The target is an HTH araC/xylS-type domain-containing protein from Pseudomonadota, and the sequence used here may be just one domain of it. Its binding site is mostly helical, with aliphatic and aromatic side chains lying among polar and charged ones.

Target sequence: MVALMHEEIAHAWTLDELARRAGLSRTALAERFRKTMGDTPLNHLRTLRMQQAVQLLTETDRPLEAVATAIGYQDAFSFSKVFKRSVGLSPKAFRQRDAEDRLNFWRFKTES

The starting design is a helical minibinder of 89 residues: PEELKREVLKEMYDFIKKADLNEWARQKLLKLAELLENTEFKNKEDAIEAIYKIARAFSDTIAVIKGYDKGRKFMKKAVKLLKEELAKN

This is the structural model for those sequences.
């Protein structure tokens, strides 16, 4: 089930659809998620999406609109709000800070 | 480079032990530590590059789970160890 969310991360999942795909009622799905994950199904989806977003922001130069779409958000604005709330920095600030850290570190490697 | 690997692994396992993590988060971070543990290095430069990449993936995962400040704290420790290894030349 978590693997299904990961494979179709951009899909507009609802509790009903997740439950249906898992062969469970909504209540049973929520209970199973709480017991095994300590989380709700939809909040866990948000976590997986933010994990993917972090990967895309660090490994690619894709514009924020493309990153948002790739993980199931309607636009960069919606994505940015969730990302900042979850991670603590805007996607732009996160990307810029990571790039600066990489440049500073590789400068040491080159000089040695 | 095996000493650097062990020191970074220690920081990873210390975080996993101390942090309040659900089982998914614990397994996600453990997989990154296991990746590092099972990574072989050909030389110092290869080790530093590989360890940096894995440590950053670990830090980014912390940022998603526990917030940027917690991820940054771990990453600063890892970078310090990496810079100390570079300075040994």
């Amino acid at each position: 089930m978590v693997a299904l969310m990961h494979e179709e991360i951009a899909h507009a999942w609802t509790l009903d659809e997740l439950a249906r795909r898992a062969g469970l009622s909504r209540t049973a799905l929520a209970e199973r998620f709480r017991k095994t994950m300590g989380d709700t199904p939809l909040n866990h989806l948000r976590t997986l999406r933010m994990q993917q977003a972090v990967q895309l922001l660090t490994e690619t130069d894709r514009p924020l609109e493309a990153v948002a779409t790739a993980i199931g958000y309607q636009d960069a604005f919606s994505f940015s709000k969730v990302f900042k709330r979850s991670v603590g920095l805007s996607p732009k600030a996160f990307r810029q800070r990571d790039a600066e850290d990489r440049l500073n570190f590789w400068r040491f490697k080159t000089e040695s | 480079p095996e000493e650097l690997k062990r020191e970074v692994l220690k920081e990873m396992y210390d975080f996993i032990k101390k942090a309040d993590l659900n089982e998914w988060a614990r397994q996600k971070l453990l997989k990154l530590a296991e990746l590092l543990e099972n990574t072989e290095f050909k030389n110092k430069e290869d080790a530093i590059e590989a360890i940096y990449k894995i440590a950053r993936a670990f830090s980014d995962t912390i940022a998603v789970i526990k917030g940027y400040d917690k991820g940054r704290k771990f990453m600063k420790k890892a970078v310090k160890l990496l810079k100390e290894e570079l300075a040994k030349n």

All structures and binding effects described here come from computation rather than experiment. Each variant is built on, and compared with, the best design so far, called the working design.

## Variant 1: V64N

V64, in binder helix 3, nestles against target T47, M50, Q51 and V54. Is V64N predicted to be better, worse or a tie?

Far worse. The binder has no reliable placement, probably because a polar amide suits this largely nonpolar patch poorly.

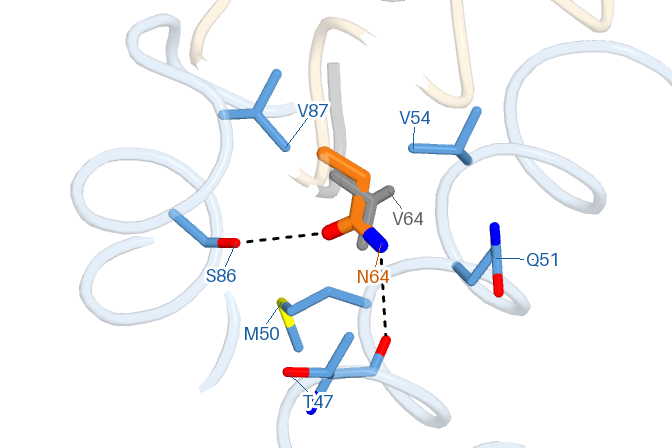
V64N near target T47, M50, Q51 and V54, with the old side chain gray, the new one orange and target residues blue. Throughout, dashed lines are the polar contacts of just the one model drawn; the discussion ignores those that don't recur across predictions.

## Variant 2: W24N

W24, in binder helix 2, lies across target M37, H44, T47 and L48. Is W24N tolerated without loss of predicted affinity?

No, predicted affinity is lost. The binding arrangement becomes uncertain, and asparagine is likely too small and polar to replace the indole ring.

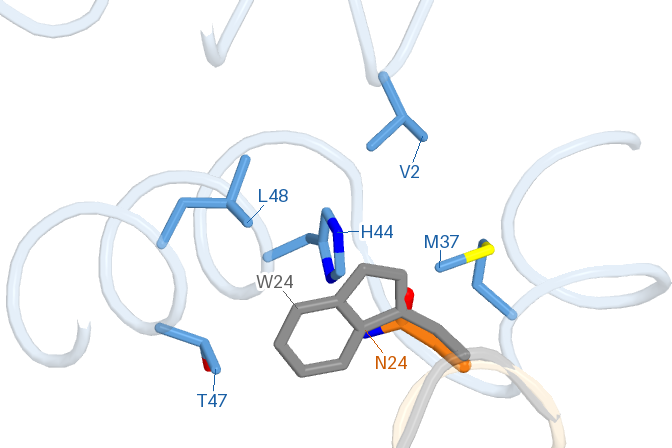
W24N, laid onto the earlier design's pose, beside target M37, H44, T47 and L48.

## Variant 3: V64Q

Glutamine replaces the binder valine that meets target T47, M50, Q51 and V54. Does modelled binding go up, go down or stay flat?

Sharply down. No convincing complex emerges, which suggests that a longer reach does not make an amide acceptable here.

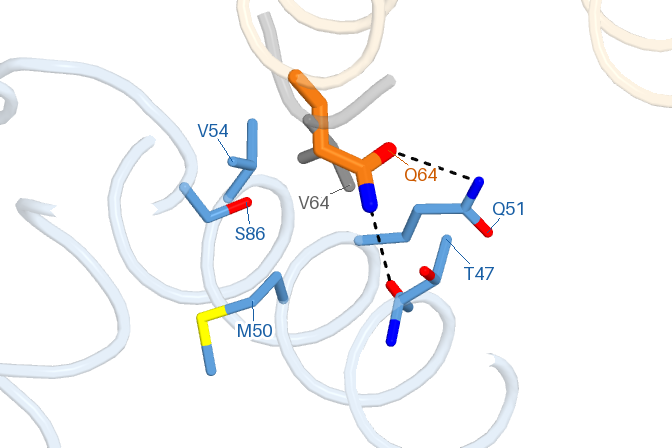
V64Q among target T47, M50, Q51 and V54.

## Variant 4: E23P and K28R

In binder helix 2, E23 only grazes target T36, while K28 rests against target Q51. Is predicted binding diminished by E23P with K28R?

No, it is enhanced, and both mutations enter the working design. P23 meets target M37 and R28 keeps the Q51 contact, though binder N22 loses its hydrogen bond to the M37 backbone. Proline may add nonpolar contact and steady the start of the helix, but neither mutation can be credited alone.

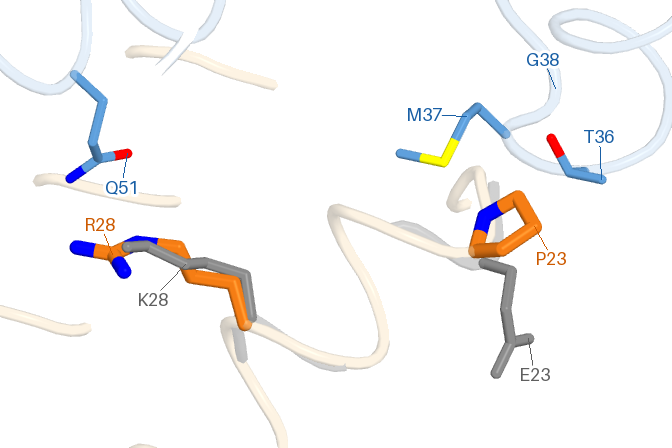
E23P and K28R with target T36, M37, G38 and Q51.

## Variant 5: E49F

E49, in binder helix 3, leans on target W106. Is modelled binding gained or reduced with E49F?

Reduced. Phenylalanine still touches W106, so the contacts do not explain the loss.

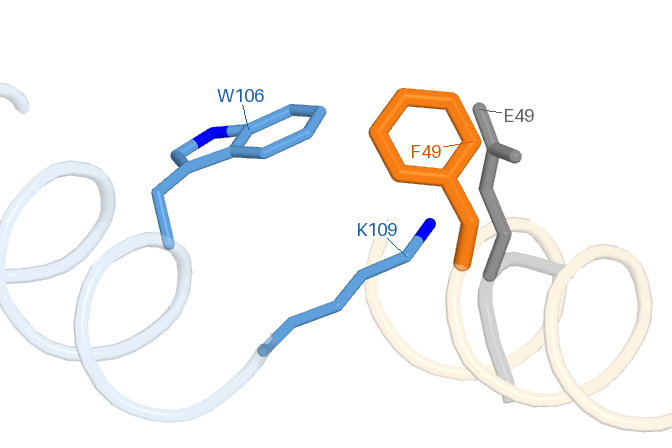
E49F beside target W106 and K109.

## Variant 6: V64N

In the updated working design, binder V64 contacts target M50, Q51 and V54. Is the prediction for V64N now better, worse or a tie?

Far worse again, with no dependable pose. The changes in helix 2 apparently cannot offset a polar group here.

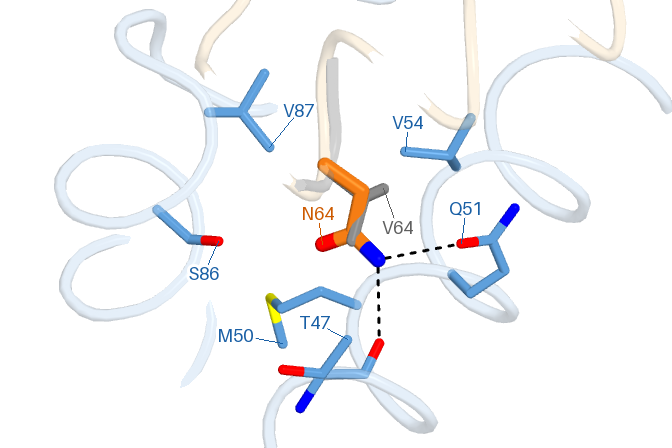
V64N surrounded by target M50, Q51, V54 and V87.

## Variant 7: Y68M

Y68, in binder helix 4, touches target V87, L89, F94 and R97. It also hydrogen bonds to R97 and, backbone to backbone, to V87. Does Y68M preserve predicted affinity?

No, it falls. Methionine reaches only target V87 and G88, and both hydrogen bonds go. Elsewhere, binder N22 regains its bond to target M37 and binder D60 pairs with target R97, while binder P23 and L86 lose target M37 and F108, respectively. The likeliest cost is the missing ring against L89, F94 and R97.

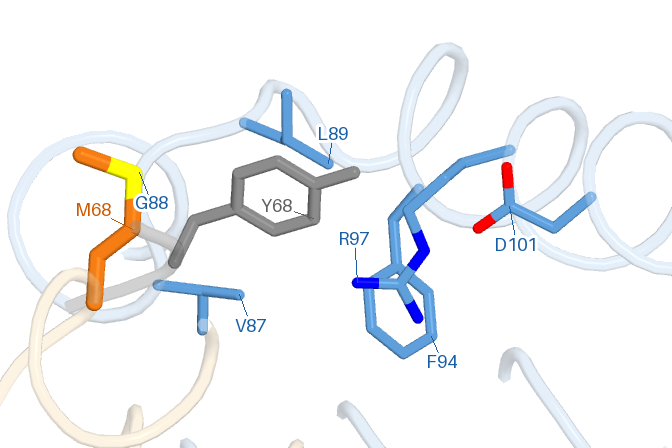
Y68M with target V87, G88, L89, F94 and R97.

## Variant 8: V64Q

V64Q again replaces the binder side chain seated against target M50, Q51 and V54. Is computed binding up, down or flat?

Far down. The binder cannot be placed with confidence. Both amides fare badly in both backgrounds, pointing to a need for a compact hydrophobic residue.

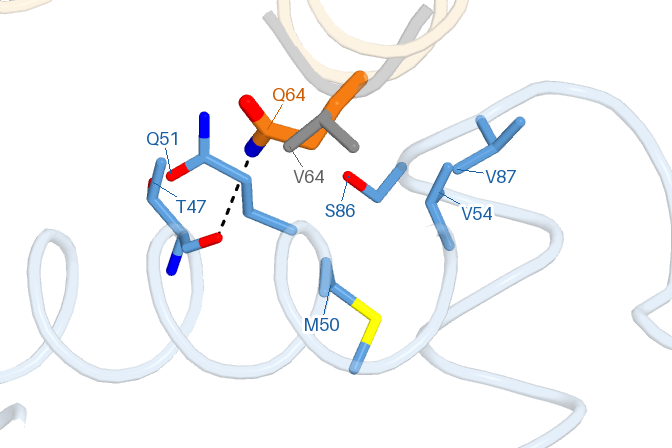
V64Q facing target M50, Q51, V54 and V87.

## Variant 9: L86M

L86, in binder helix 4, sits against target F108 and K109. Does L86M diminish predicted binding?

No, it enhances it, and M86 joins the working design. Methionine keeps both contacts and also reaches target F105, probably because its flexible, unbranched chain fits better against the two rings.

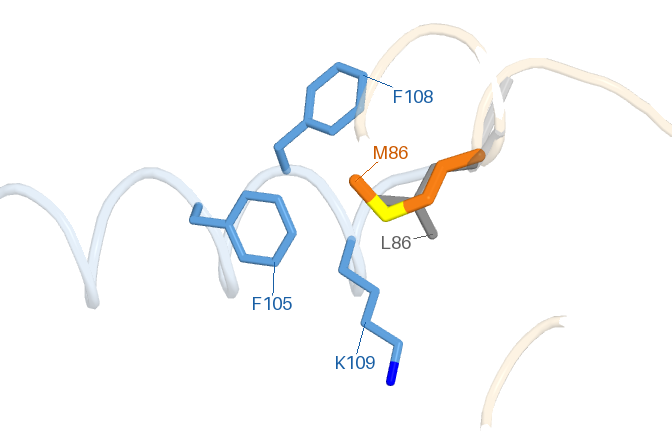
L86M next to target F105, F108 and K109.

## Variant 10: R28F and Y68F

Binder R28 touches and hydrogen bonds to target Q51, while binder Y68 lies against target V87, L89, F94 and R97. Is predicted binding gained or reduced when both become phenylalanine?

Reduced. F28 hardly reaches Q51, whereas F68 retains the packing and the backbone bond to V87, and binder R72 now meets R97. The weakened Q51 interaction is a plausible cause, but the missing tyrosine hydroxyl could matter too.

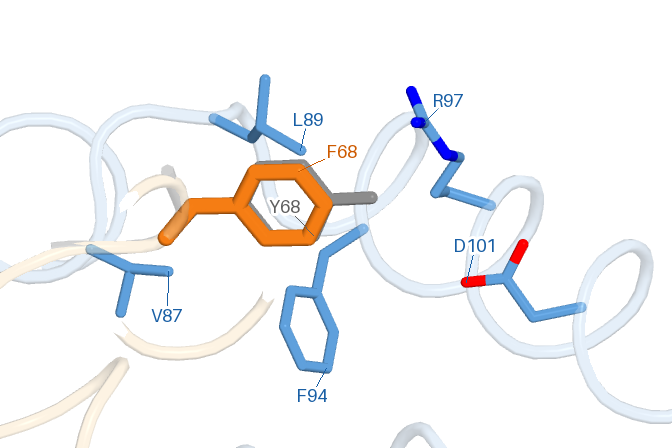
Y68F with target V87, L89, F94 and R97.

## Variant 11: Y52Q

Y52, in binder helix 3, presses against target F105 and W106. Is Y52Q computed to be better, worse or a tie?

Worse. Glutamine still meets both rings, but binder E49 loses touch with W106. An amide probably offers these aromatics a poorer surface than tyrosine does.

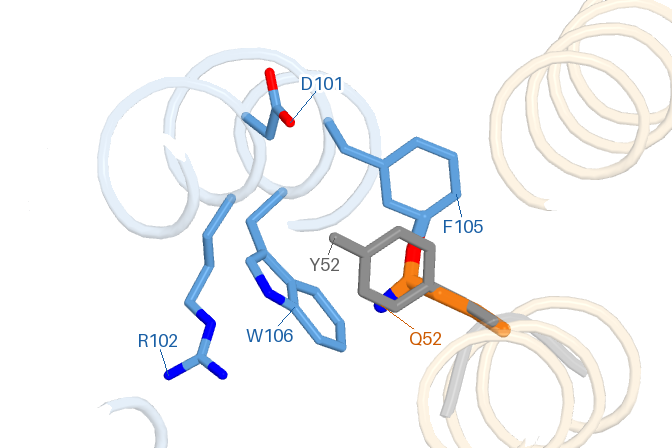
Y52Q near target R102, F105 and W106.

## Variant 12: Y52L

Leucine now replaces the binder tyrosine beside target F105 and W106. Is Y52L tolerated without loss of modelled affinity?

No, the modelled loss is large. L52 contacts target F108 instead, as does binder I48. Binder E49 parts from W106 and binder L82 from F105, although binder D60 no longer crowds the like charge of target D98. Hydrophobicity alone seems insufficient to hold this region in place.

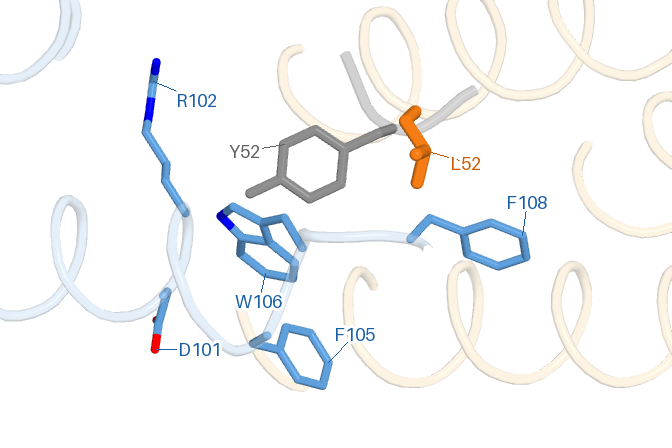
Y52L with target F105, W106 and F108.

## Variant 13: L82K

L82, in binder helix 4, rests on target F105. Does L82K send predicted binding up or down, or leave it flat?

Steeply down. Lysine still touches F105 and hydrogen bonds to its backbone, but binder M86 loses that ring. Binder I48, E49 and R56 gain contacts with target W106, R102 and D101, respectively. The cost of partly burying a charge may outweigh these additions.

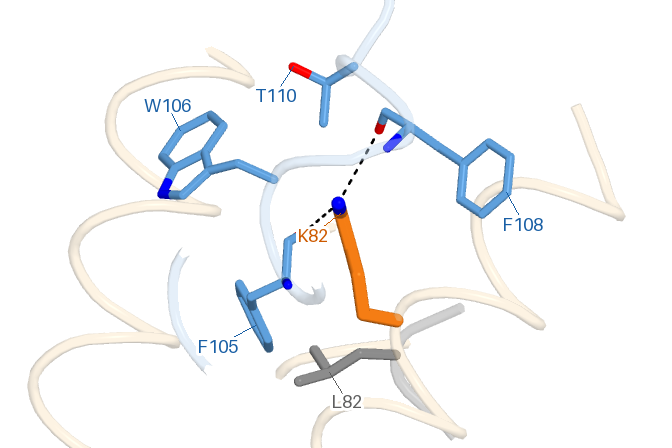
L82K beside target F105, W106 and F108.

## Variant 14: P23L and Y68T

Binder P23 touches target M37, and binder Y68 spans target V87, L89, F94 and R97. Is computed binding diminished by P23L with Y68T?

Yes. L23 finds no lasting partner, and T68 keeps only V87, without the backbone bond. Among other shifts, binder Y52 gains a hydrogen bond to target D101, while binder E49 and D60 leave target W106 and V54, respectively. Losing the ring at 68 likely hurts, as with Y68M, but the two mutations cannot be separated.

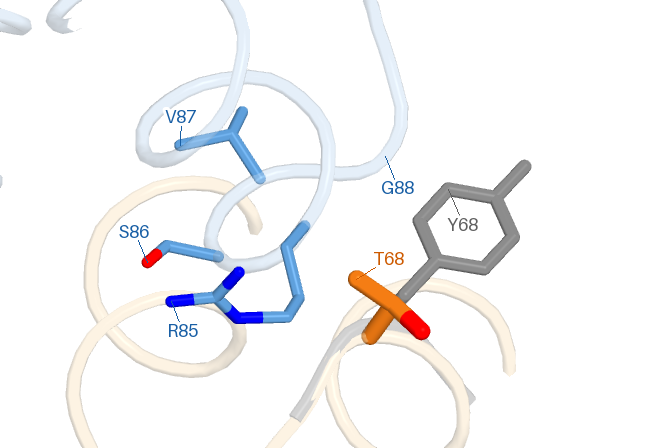
Y68T near target S86, V87 and G88, with the old binder laid onto the new pose.

## Variant 15: Y52M

Methionine takes the place of binder Y52, the neighbor of target F105 and W106. Is expected binding gained or reduced?

Greatly reduced. M52 holds on to F105, but neither it nor binder E49 touches W106. Leucine also loses W106, while the less damaging glutamine keeps it, suggesting that this contact matters.

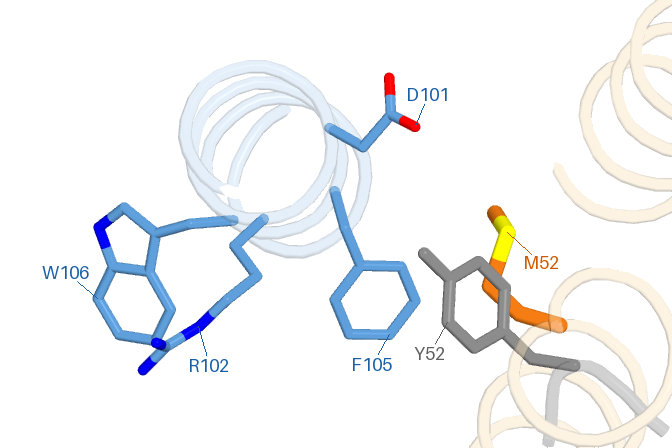
Y52M alongside target R102, F105 and W106.

## Variant 16: E49L

Binder E49 lies against target W106. Is E49L predicted to be better, worse or a tie?

Worse. Leucine makes no consistent target contact. Since phenylalanine also loses ground, this position may prefer a charged or polar side chain.

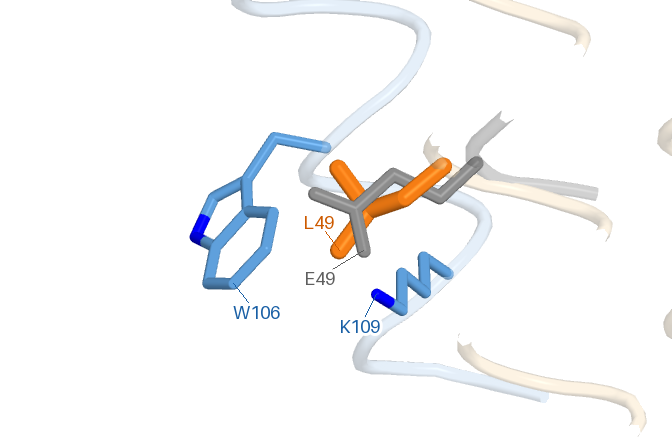
E49L near target W106 and K109.

## Variant 17: T61R and V64R

In binder helix 3, T61 hydrogen bonds to target Q51, and V64 fits against target M50, Q51 and V54. Can both become arginine without loss of predicted affinity?

No, it drops heavily, and no trustworthy pose remains. Two long, charged side chains probably crowd this patch. The other results at position 64 make V64R a suspect, though T61R may contribute.

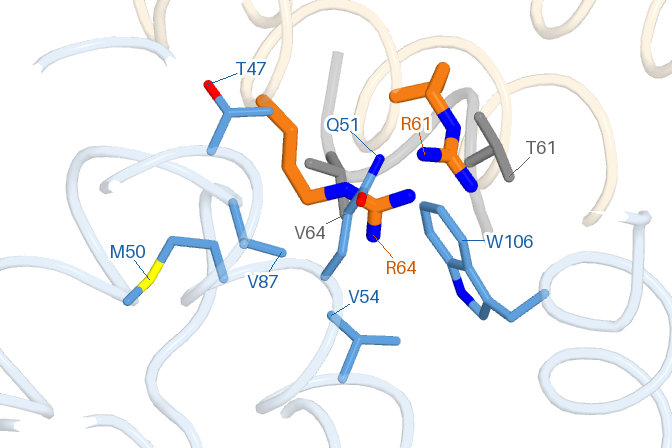
T61R and V64R with target T47, M50, Q51 and V54.

## Variant 18: D60H

D60, in binder helix 3, touches target V54 and sits close to the like charge of target D98. With D60H, is modelled binding up, down or flat?

Strongly up, and H60 enters the working design. Histidine contacts target V54, T58 and F94 and hydrogen bonds to D98. Binder R56 also gains a salt bridge with target E59 and contact with target R102. The mutation likely trades repulsion for a hydrogen bond while filling more space.

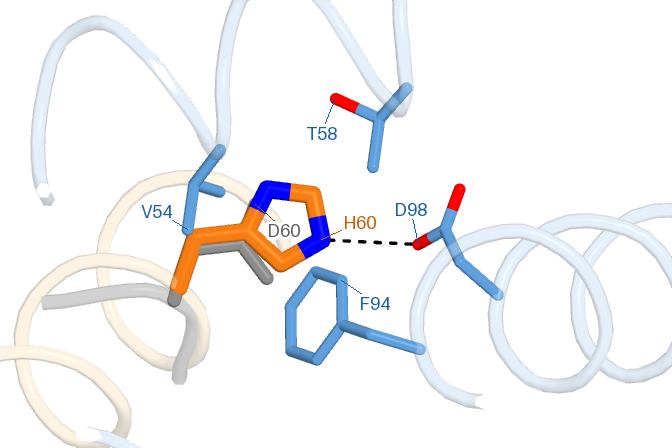
D60H among target V54, T58, F94 and D98.

## What this target wants

The best design overall carries E23P, K28R, D60H and L86M. It is predicted to bind far better than the start, with a confidently modelled interface.

Final sequence: PEELKREVLKEMYDFIKKADLNPWARQRLLKLAELLENTEFKNKEDAIEAIYKIARAFSHTIAVIKGYDKGRKFMKKAVKLLKEEMAKN

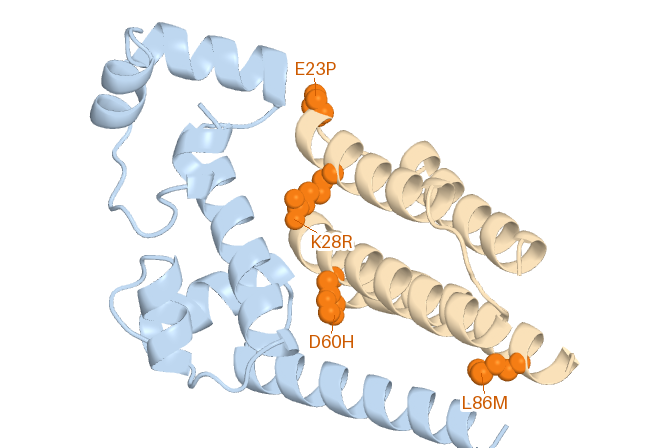
The final complex, with the target pale blue, the binder pale orange and side chains that differ from the start as orange spheres.

Along binder helix 3, the predictions favor a compact hydrophobic valine at 64 against target M50, Q51 and V54, and histidine at 60 to combine packing with a hydrogen bond to target D98. They also favor binder aromatics: W24 against target M37, H44, T47 and L48; Y52 against target F105 and W106; and Y68 against target V87, L89, F94 and R97.

Around target F105 and F108, the preferred binder side chains are nonpolar, with leucine at 82 and methionine at 86. Binder P23 and R28 are favored as a pair. Glutamate remains the choice at binder position 49, where it forms a salt bridge with target K109 in the final model.

The predictions argue against amides or bulky charges at binder position 64, lysine at 82, an acid at 60, hydrophobic replacements at 49, and removing the rings at 24, 52 or 68.